Researcher: The target is a UspA domain-containing protein, with this sequence: MAALMNEPAKKAGLPNREDEFVPQRIAGPVVAGVVPGQPPAVVHSAARLAYSLNVKLICAYVDITSYLSNERDDQDLLQSTGEDGTVDDVEQTSAHLREHLQAVLGKAGIRWSLLTLVGEPARALARLADSADASVIVVGTREGRVGARLEQLLLGSVAVHLTHRQARPVVVVPLAPQRRHRPKEDG

The starting binder is: MITEEELRKYLTDEEWELFKLSKKEERKDAVYYYGKSKDGSFIKIRVPKDTDDVTIIIALLPKD

Co-folded model of the target and the binder:
Amino acid sequence: MAALMNEPAKKAGLPNREDEFVPQRIAGPVVAGVVPGQPPAVVHSAARLAYSLNVKLICAYVDITSYLSNERDDQDLLQSTGEDGTVDDVEQTSAHLREHLQAVLGKAGIRWSLLTLVGEPARALARLADSADASVIVVGTREGRVGARLEQLLLGSVAVHLTHRQARPVVVVPLAPQRRHRPKEDG
Amino acid sequence: MITEEELRKYLTDEEWELFKLSKKEERKDAVYYYGKSKDGSFIKIRVPKDTDDVTIIIALLPKD
């Protein structure tokens, strides 16, 4: 008697296992960190993921220039820091980046948008991904083909900072060593 | 064009409070939101009418 009645009840005695994988489809958007002059591999990889997963691609540009304007000579990147000029510079950069993304993605049949944010990139991307319930965050290993060492340094560490600030998967797109500055033979 | 409900998702609760104080200005190609508090915190959002793009520029001054 107990054996016949216990088959369903024995399953009820199993401990709850937080380690159990429960299948469910990925539904959240792909969030990609993008910057002007970035190698196309980052956007291509993020777009391929979004296409394959049938989810939206959110391209996020995080402007760090106002955060770093006092640290060194970034005057070539920042025209001015006047009260309204900083906002206009961000909008101009965003419009330029949007035109580039339209040329890259506009015929791909992918739902995508560009979000422009200001602040520290890893924090901004982590907050965006949480707010959008993103499935994954995509960033490059080294960003910026421009000669701004500060952008390259900060973007190169974004993936590490993301692992400390949030829990969703981070996809790091390797950027081939392009030798962004080759030392001359004599310098 | 993104809706205000979608826009809410991109803002923290603190940023949303500043957004609720912002002025809305509708222009031909986009809707703009601009707000500035007395402590110097500010928000500017541009929502284009012909895409799902958005520009969100927010600076919140530290409270502690």
């Amino acid at each position: 008697m107990a054996a016949l009645m216990n088959e369903p009840a024995k399953k009820a005695g199993l401990p709850n296992r937080e380690d159990e994988f429960v299948p469910q489809r990925i539904a959240g958007p792909v969030v990609a960190g993008v910057v002007p002059g970035q190698p196309p591999a980052v956007v291509h990889s993020a777009a391929r993921l979004a296409y394959s997963l049938n989810v939206k691609l959110i391209c996020a540009y995080v402007d760090i220039t106002s955060y770093l304007s006092n640290e060194r000579d970034d005057q070539d990147l920042l025209q001015s820091t006047g009260e309204d000029g900083t906002v206009d510079d961000v909008e101009q950069t965003s419009a330029h980046l949007r035109e580039h993304l339209q040329a890259v993605l506009g015929k791909a049949g992918i739902r995508w948008s560009l979000l422009t944010l200001v602040g520290e990139p890893a924090r901004a991307l982590a907050r965006l991904a949480d707010s959008a319930d993103a499935s994954v965050i995509v960033v490059g290993t080294r960003e910026g083909r421009v000669g701004a060492r500060l952008e390259q340094l900060l973007l190169g560490s974004v993936a590490v900072h993301l692992t400390h600030r949030q829990a969703r998967p981070v996809v790091v797109v390797p950027l081939a060593p392009q030798r962004r500055h080759r030392p001359k033979e004599d310098g | 064009m993104i809706t205000e409900e979608e826009l809410r998702k991109y803002l923290t609760d603190e940023e949303w409070e500043l957004f609720k104080l912002s002025k809305k200005e509708e222009r031909k190609d986009a809707v703009y939101y601009y707000g500035k508090s007395k402590d110097g915190s500010f928000i500017k959002i541009r929502v284009p009418k012909d895409t799902d793009d958005v520009t969100i520029i927010i600076a919140l001054l530290p409270k502690d």

Modeller: Every structure and effect here comes from computational prediction, and none has been confirmed by experiment.

Researcher: The first mutant has A to I at position 59, in the binder's fourth strand, where alanine has no lasting contact with the target. Does that tend to improve or spoil predicted binding?

Modeller: It tends to improve it greatly, and this mutant becomes the incumbent. I59 only grazes the target's S66 and N70, but the binder repositions and its I57 now rests against the target's V87. The benefit may owe more to that new seating than to I59's own contacts.

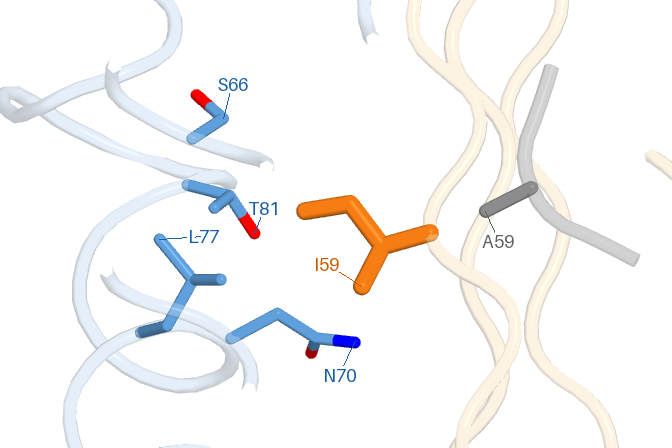
A to I at position 59 near target S66, N70, L77 and T81, with the old side chain gray, the new one orange and target residues blue. Each close-up shows one of several predicted models, with close polar atoms joined by dashes; a bond that most other predictions lack is treated as absent in the text.

Researcher: In the same strand, T55 lies against the target's T116. Is T to V at position 55 expected to increase affinity?

Modeller: Yes, an increase is expected, and the edit is kept. V55 still meets T116. Valine has threonine's branched shape with a methyl replacing the hydroxyl, so a nonpolar group probably suits this spot better.

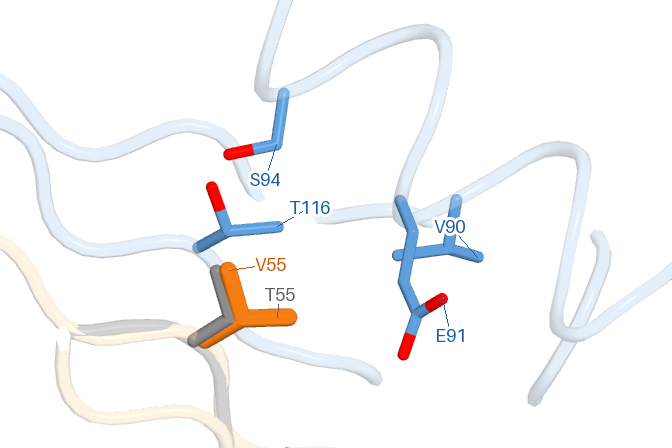
T to V at position 55, with target V90, E91, S94 and T116.

Researcher: Y34, in the binder's second strand, has no regular partner on the target. Would Y to R at position 34 be a step backward?

Modeller: Yes, predicted binding worsens sharply, so Y34 stays. The mutant has no reliable placement on the target. Contacts don't explain that, though the aromatic ring may support the binder's own fold.

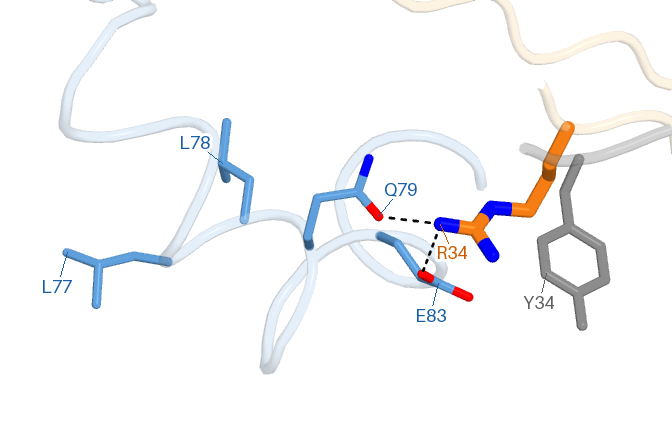
Y to R at position 34, with target L77, L78, Q79 and E83.

Researcher: Take E to R at position 15 with D to E at position 52. The binder's E15, in its second helix, forms a salt bridge with target R127, and its loop residue D52 forms one with target K56. Would this mutant bind less well than the incumbent?

Modeller: Yes, far less well in the prediction, and neither edit is kept. No dependable complex emerges. Putting a positive charge opposite R127 could cause repulsion, while E52 preserves its charge, but this pair alone cannot assign the blame.

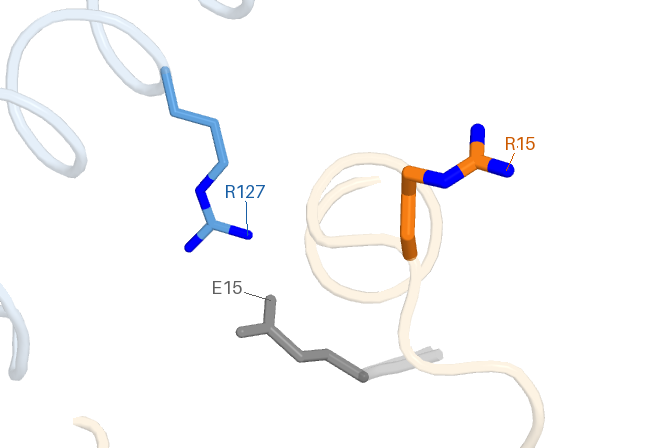
E to R at position 15 beside target R127, with the mutant overlaid on the earlier design's pose.

Researcher: Now E to S at position 15, with K to Y at position 44. The binder's E15 pairs with target R127, while K44, in its third strand, touches target V87 and pairs with E91. Do these tend to improve or spoil predicted binding?

Modeller: They tend to spoil it, so the incumbent stands. S15 loses touch with the target. Y44 lies against V87 and E91 and hydrogen bonds to E91, while the binder's F42 and V55 gain contacts with target E83 and E91, respectively. Those additions perhaps fail to offset the lost charge pairing, though either edit could be responsible.

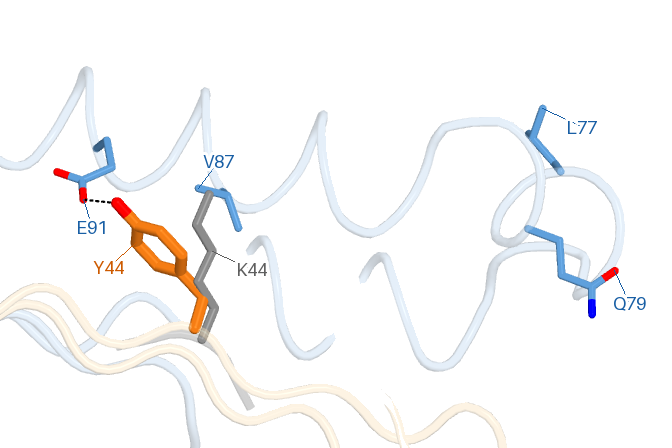
K to Y at position 44, with target L77, Q79, V87 and E91.

Researcher: The binder's L11, in a loop, just brushes target R127. Is L to V at position 11 expected to increase affinity?

Modeller: No, a large decrease is expected, and leucine stays. The mutant's docking becomes uncertain. So faint a contact hardly explains this; the shorter, branched valine may distort the loop.

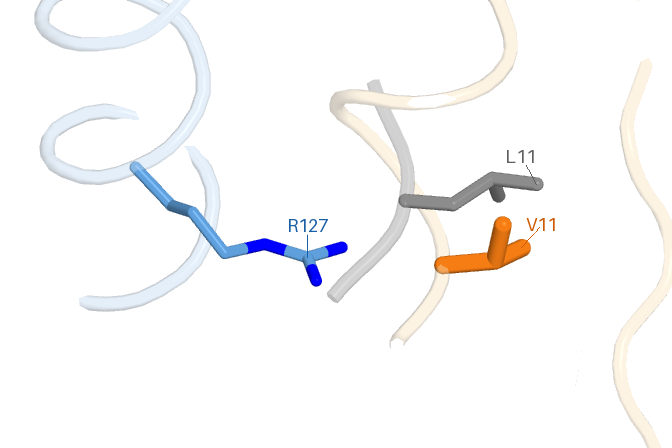
L to V at position 11 near target R127, with the mutant overlaid on the earlier design's pose.

Researcher: Consider V to L at position 55 and I to K at position 56. In the binder's fourth strand, V55 touches target T116, while I56 hydrogen bonds to T116, backbone to backbone, and leans on L117. Would that be a step backward?

Modeller: Yes, modelled binding worsens greatly, and both edits are dropped. No trustworthy binding arrangement remains. Lysine may bring a charge into a nonpolar contact, and leucine lacks the branching near the backbone that favors strands. Either could upset the strand pairing.

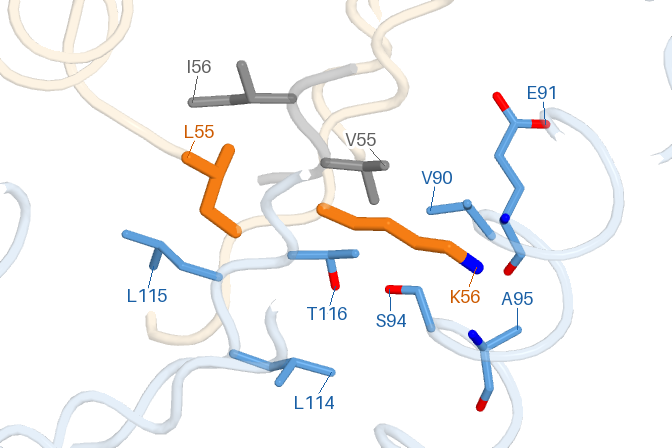
I to K at position 56 and V to L at position 55, overlaid on the earlier design's pose, with target residues including V90, L115 and T116.

Researcher: What about K to R at position 44 with D to E at position 52? The binder's K44 contacts target V87 and pairs with E91, and its D52 pairs with target K56. Would this mutant bind less well than the incumbent?

Modeller: No, it is predicted to bind better, and both edits carry forward. R44 keeps the salt bridge to E91, while E52 reaches the target's R111 as well as K56. Keeping each charge while extending its reach plausibly helps, though the credit can't be divided. It also makes R15 the likelier culprit in the earlier mutant containing E52.

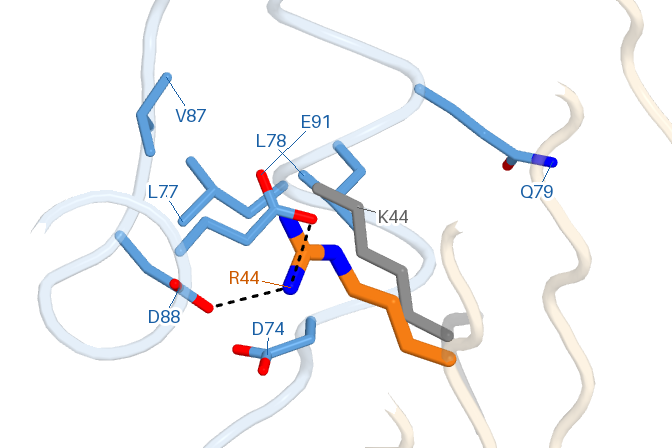
K to R at position 44, with target residues including V87, D88 and E91.

Researcher: The binder's E52 now bridges to target K56 and R111. Does E to H at position 52 tend to improve or spoil predicted binding?

Modeller: It tends to spoil it badly, so E52 remains. The prediction no longer settles on a credible complex. Histidine cannot supply the negative charge that aspartate and glutamate both offer this basic patch, which is the likely reason.

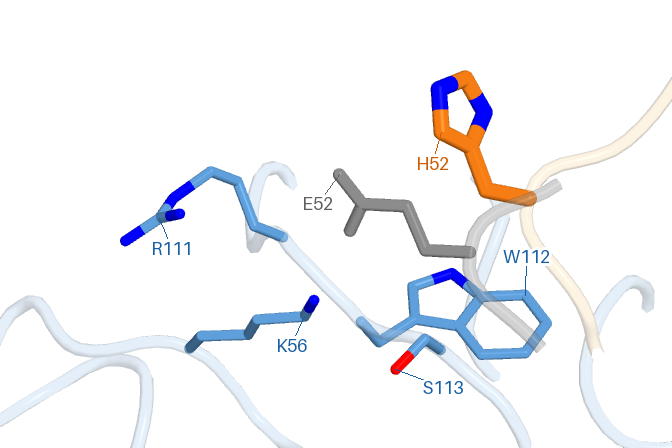
E to H at position 52, with target K56, R111, W112 and S113.

Researcher: R27, in the binder's first strand, makes no sustained contact with the target. Is R to K at position 27 expected to increase affinity?

Modeller: No, a large decrease is expected, and arginine stays. K27 doesn't engage the target either, and the charge is unchanged, so the contacts leave this unexplained.

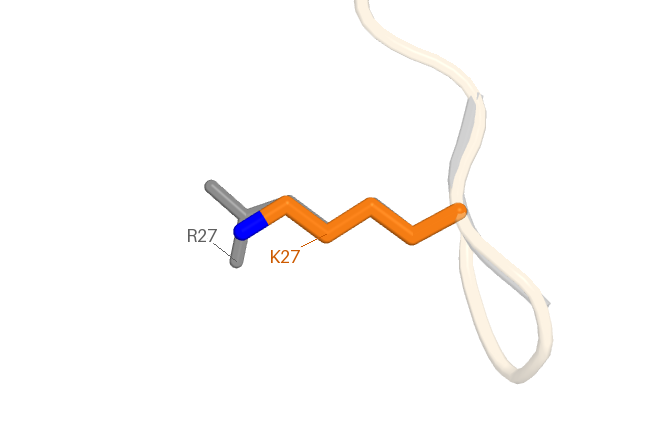
R to K at position 27, with the old binder overlaid on the new pose and no target residue near enough to draw.

Researcher: The binder's I58 is in the fourth strand but has no consistent target contact. Would I to A at position 58 be a step backward?

Modeller: Yes, predicted binding worsens, and the incumbent holds. A58 skims target T81 and the binder shifts. Its Y32 gains a hydrogen bond to target E91, V55 meets S94, and I57 leaves V90 and V118 for E91. Giving up those nonpolar partners may be the cost in this mutant.

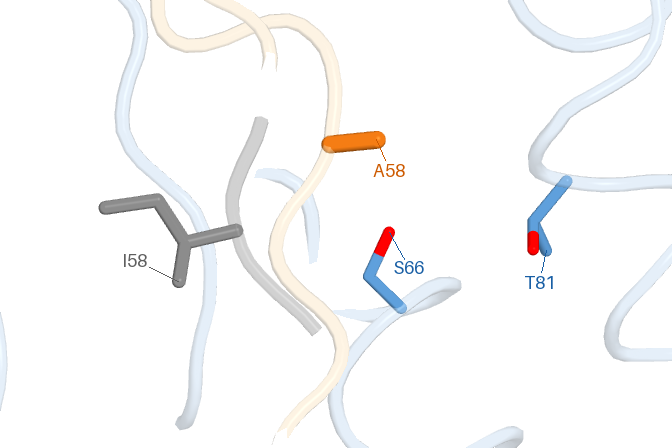
I to A at position 58 near target S66 and T81, with the old binder overlaid on the new pose.

Researcher: L21, in the binder's second helix, also lacks a regular target partner. With L to Q at position 21, would the mutant bind less well than the incumbent?

Modeller: No, about as well by prediction, so the incumbent is unchanged. Q21 stays clear of the target too, which may be why a polar side chain makes little difference here.

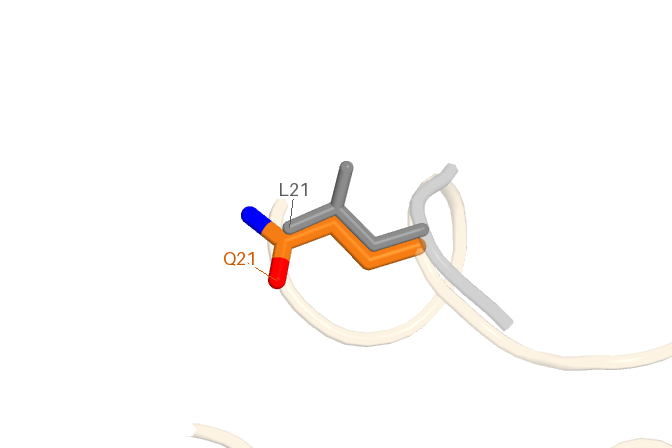
L to Q at position 21, with no target residue near enough to draw.

Researcher: The binder's V54, in the fourth strand, makes backbone hydrogen bonds with target L114 and T116 and rests on L115. Does V to S at position 54 tend to improve or spoil predicted binding?

Modeller: It tends to spoil it severely, and valine is retained. S54 touches target R98 instead, and the binder moves. Its E6 and Y10 take up target K56, and Y10 also meets target I58, but K9 loses its hydrogen bond to S131 and E52 loses its salt bridges. Serine could form the same backbone bonds, so valine's nonpolar shape probably holds the strand in register.

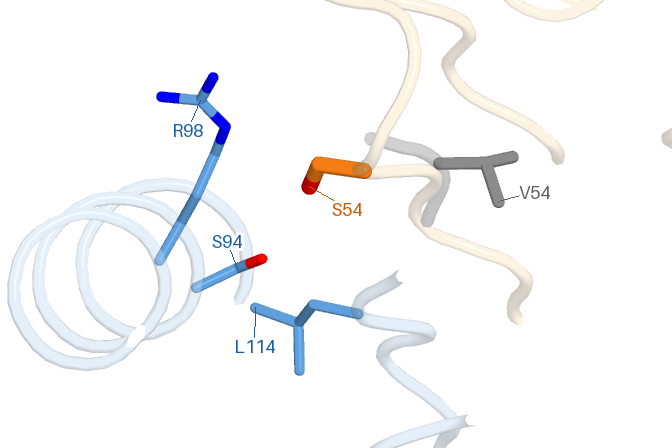
V to S at position 54 with target S94, R98 and L114, the old binder overlaid on the new pose.

Researcher: The binder's loop residue D53 touches target R98 and L114, with a salt bridge to R98 and a hydrogen bond to L114's backbone. Is D to S at position 53 expected to increase affinity?

Modeller: No, a steep decrease is expected, so D53 stays. The mutant finds no convincing position on the target. Serine is shorter and uncharged, and presumably cannot serve both partners.

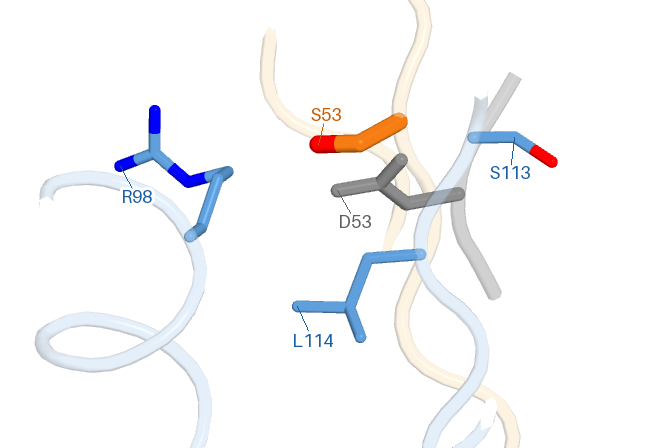
D to S at position 53, with target R98, S113 and L114.

Researcher: Take K to R at position 9 with D to E at position 53. K9, in the binder's first helix, hydrogen bonds through its backbone to target S131, and D53 holds target R98 and L114. Would that be a step backward?

Modeller: Yes, computed binding worsens greatly, and neither is adopted. The binder's placement is unreliable. Both charges are preserved, so geometry may matter: glutamate could be too long to engage R98 and L114 together. An effect from R9 can't be excluded.

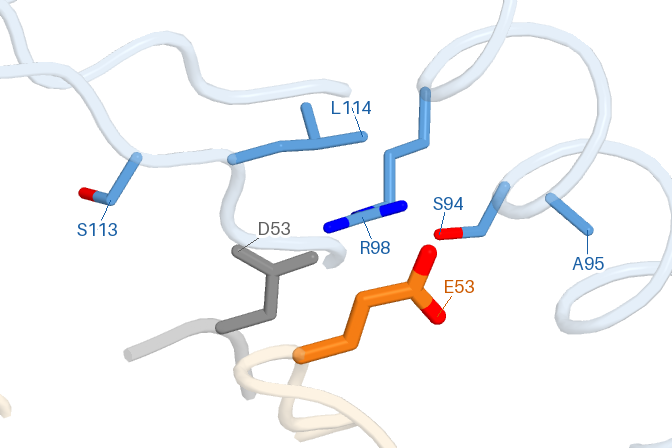
D to E at position 53, with target residues including R98, S113 and L114.

Researcher: Suppose L to Q at position 21 is combined with I to A at position 58. Neither original residue, in the binder's second helix and fourth strand, keeps contact with the target. Would this mutant bind less well than the incumbent?

Modeller: No, it is predicted to bind better and becomes the incumbent, although separately Q21 is neutral and A58 unfavorable. Q21 still has no target partner, A58 lightly touches target V118, and the binder's E15 loses its bridge to R127. The binder's I57 keeps V90 and V118 this time, but the contacts don't account for the gain.

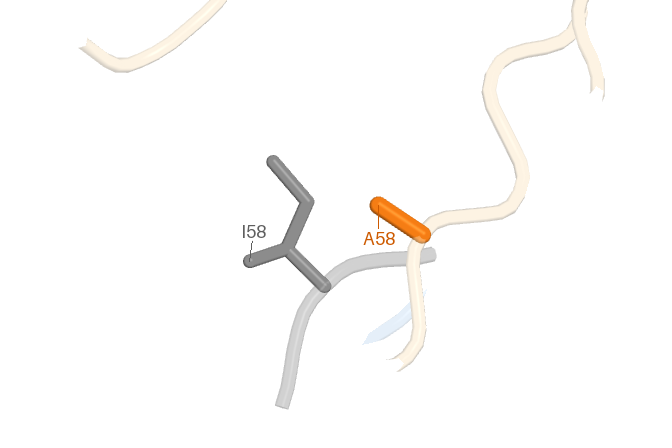
I to A at position 58, with no target residue near enough to draw.

Researcher: Consider V to Y at position 54 and I to F at position 56. Those binder residues pair with the target's backbone at L114 and T116, and lie against L115 and L117, respectively. Do these edits tend to improve or spoil predicted binding?

Modeller: They tend to spoil it greatly, and both are discarded. Y54 hydrogen bonds to target S94 and T116 and touches L114, while F56 meets V90, T116 and V118, but the backbone pairing is gone. The binder shifts, its E6 and Y10 turning to target K56 as in the S54 mutant. Its K9, T12 and K36 lose target S131, R127 and E83, respectively. One or both rings are probably too bulky for the paired strands.

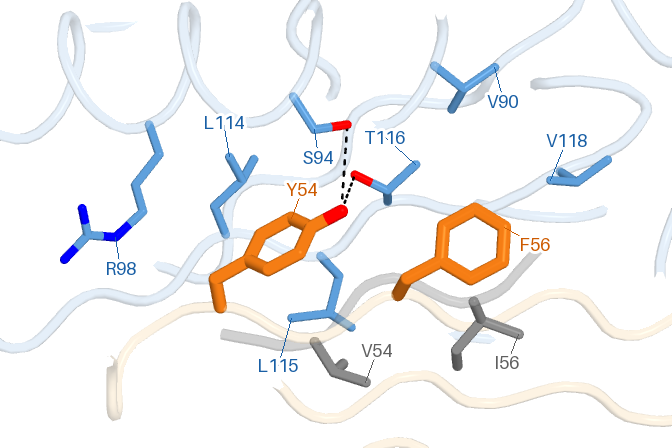
V to Y at position 54 and I to F at position 56, with target residues including S94, L114, T116 and V118.

Researcher: Which design is best overall?

Modeller: The incumbent carrying Q21, R44, E52, V55, A58 and I59. It has a confidently modelled interface and is predicted to bind far better than the starting binder: MITEEELRKYLTDEEWELFKQSKKEERKDAVYYYGKSKDGSFIRIRVPKDTEDVVIIAILLPKD

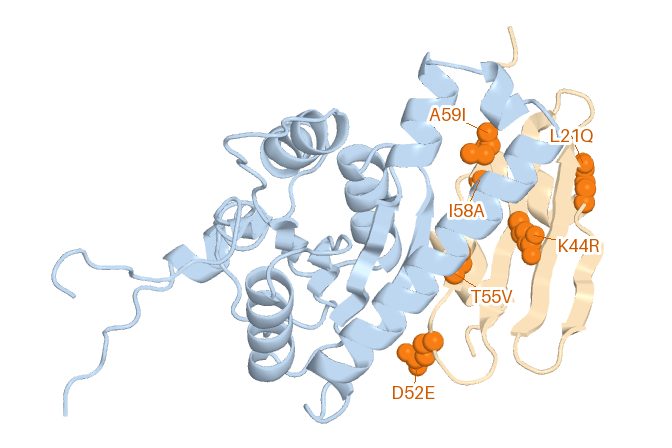
The final complex, with the target pale blue, the binder pale orange and side chains that differ from the start as orange spheres.

Researcher: What does this target want from a binder?

Modeller: The predictions favor a strand that pairs with the target's backbone at L114 and T116 and carries branched, nonpolar side chains. The binder's V54, V55 and I56 cover target L115, T116 and L117, I57 meets V87, V90 and V118, and isoleucine beats alanine at position 59. Nearby, the binder's Y10 covers target L115 and L128, and K9's backbone bonds to S131.

Around that core, they favor matched charges: aspartate at binder position 53 for target R98 and the L114 backbone, glutamate at 52 for K56 and R111, and arginine at 44 for E91. The binder's K36 also pairs with target E83, whereas the salt bridge to R127 appears dispensable.

They disfavor losing the acid at binder position 52 or 53 and putting serine at 54. Judging from paired edits only, they also disfavor aromatics at 54 and 56, lysine at 56 and arginine at 15. The binder's L11, R27 and Y34 are best left alone despite little or no target contact, and A58 is favored only alongside Q21.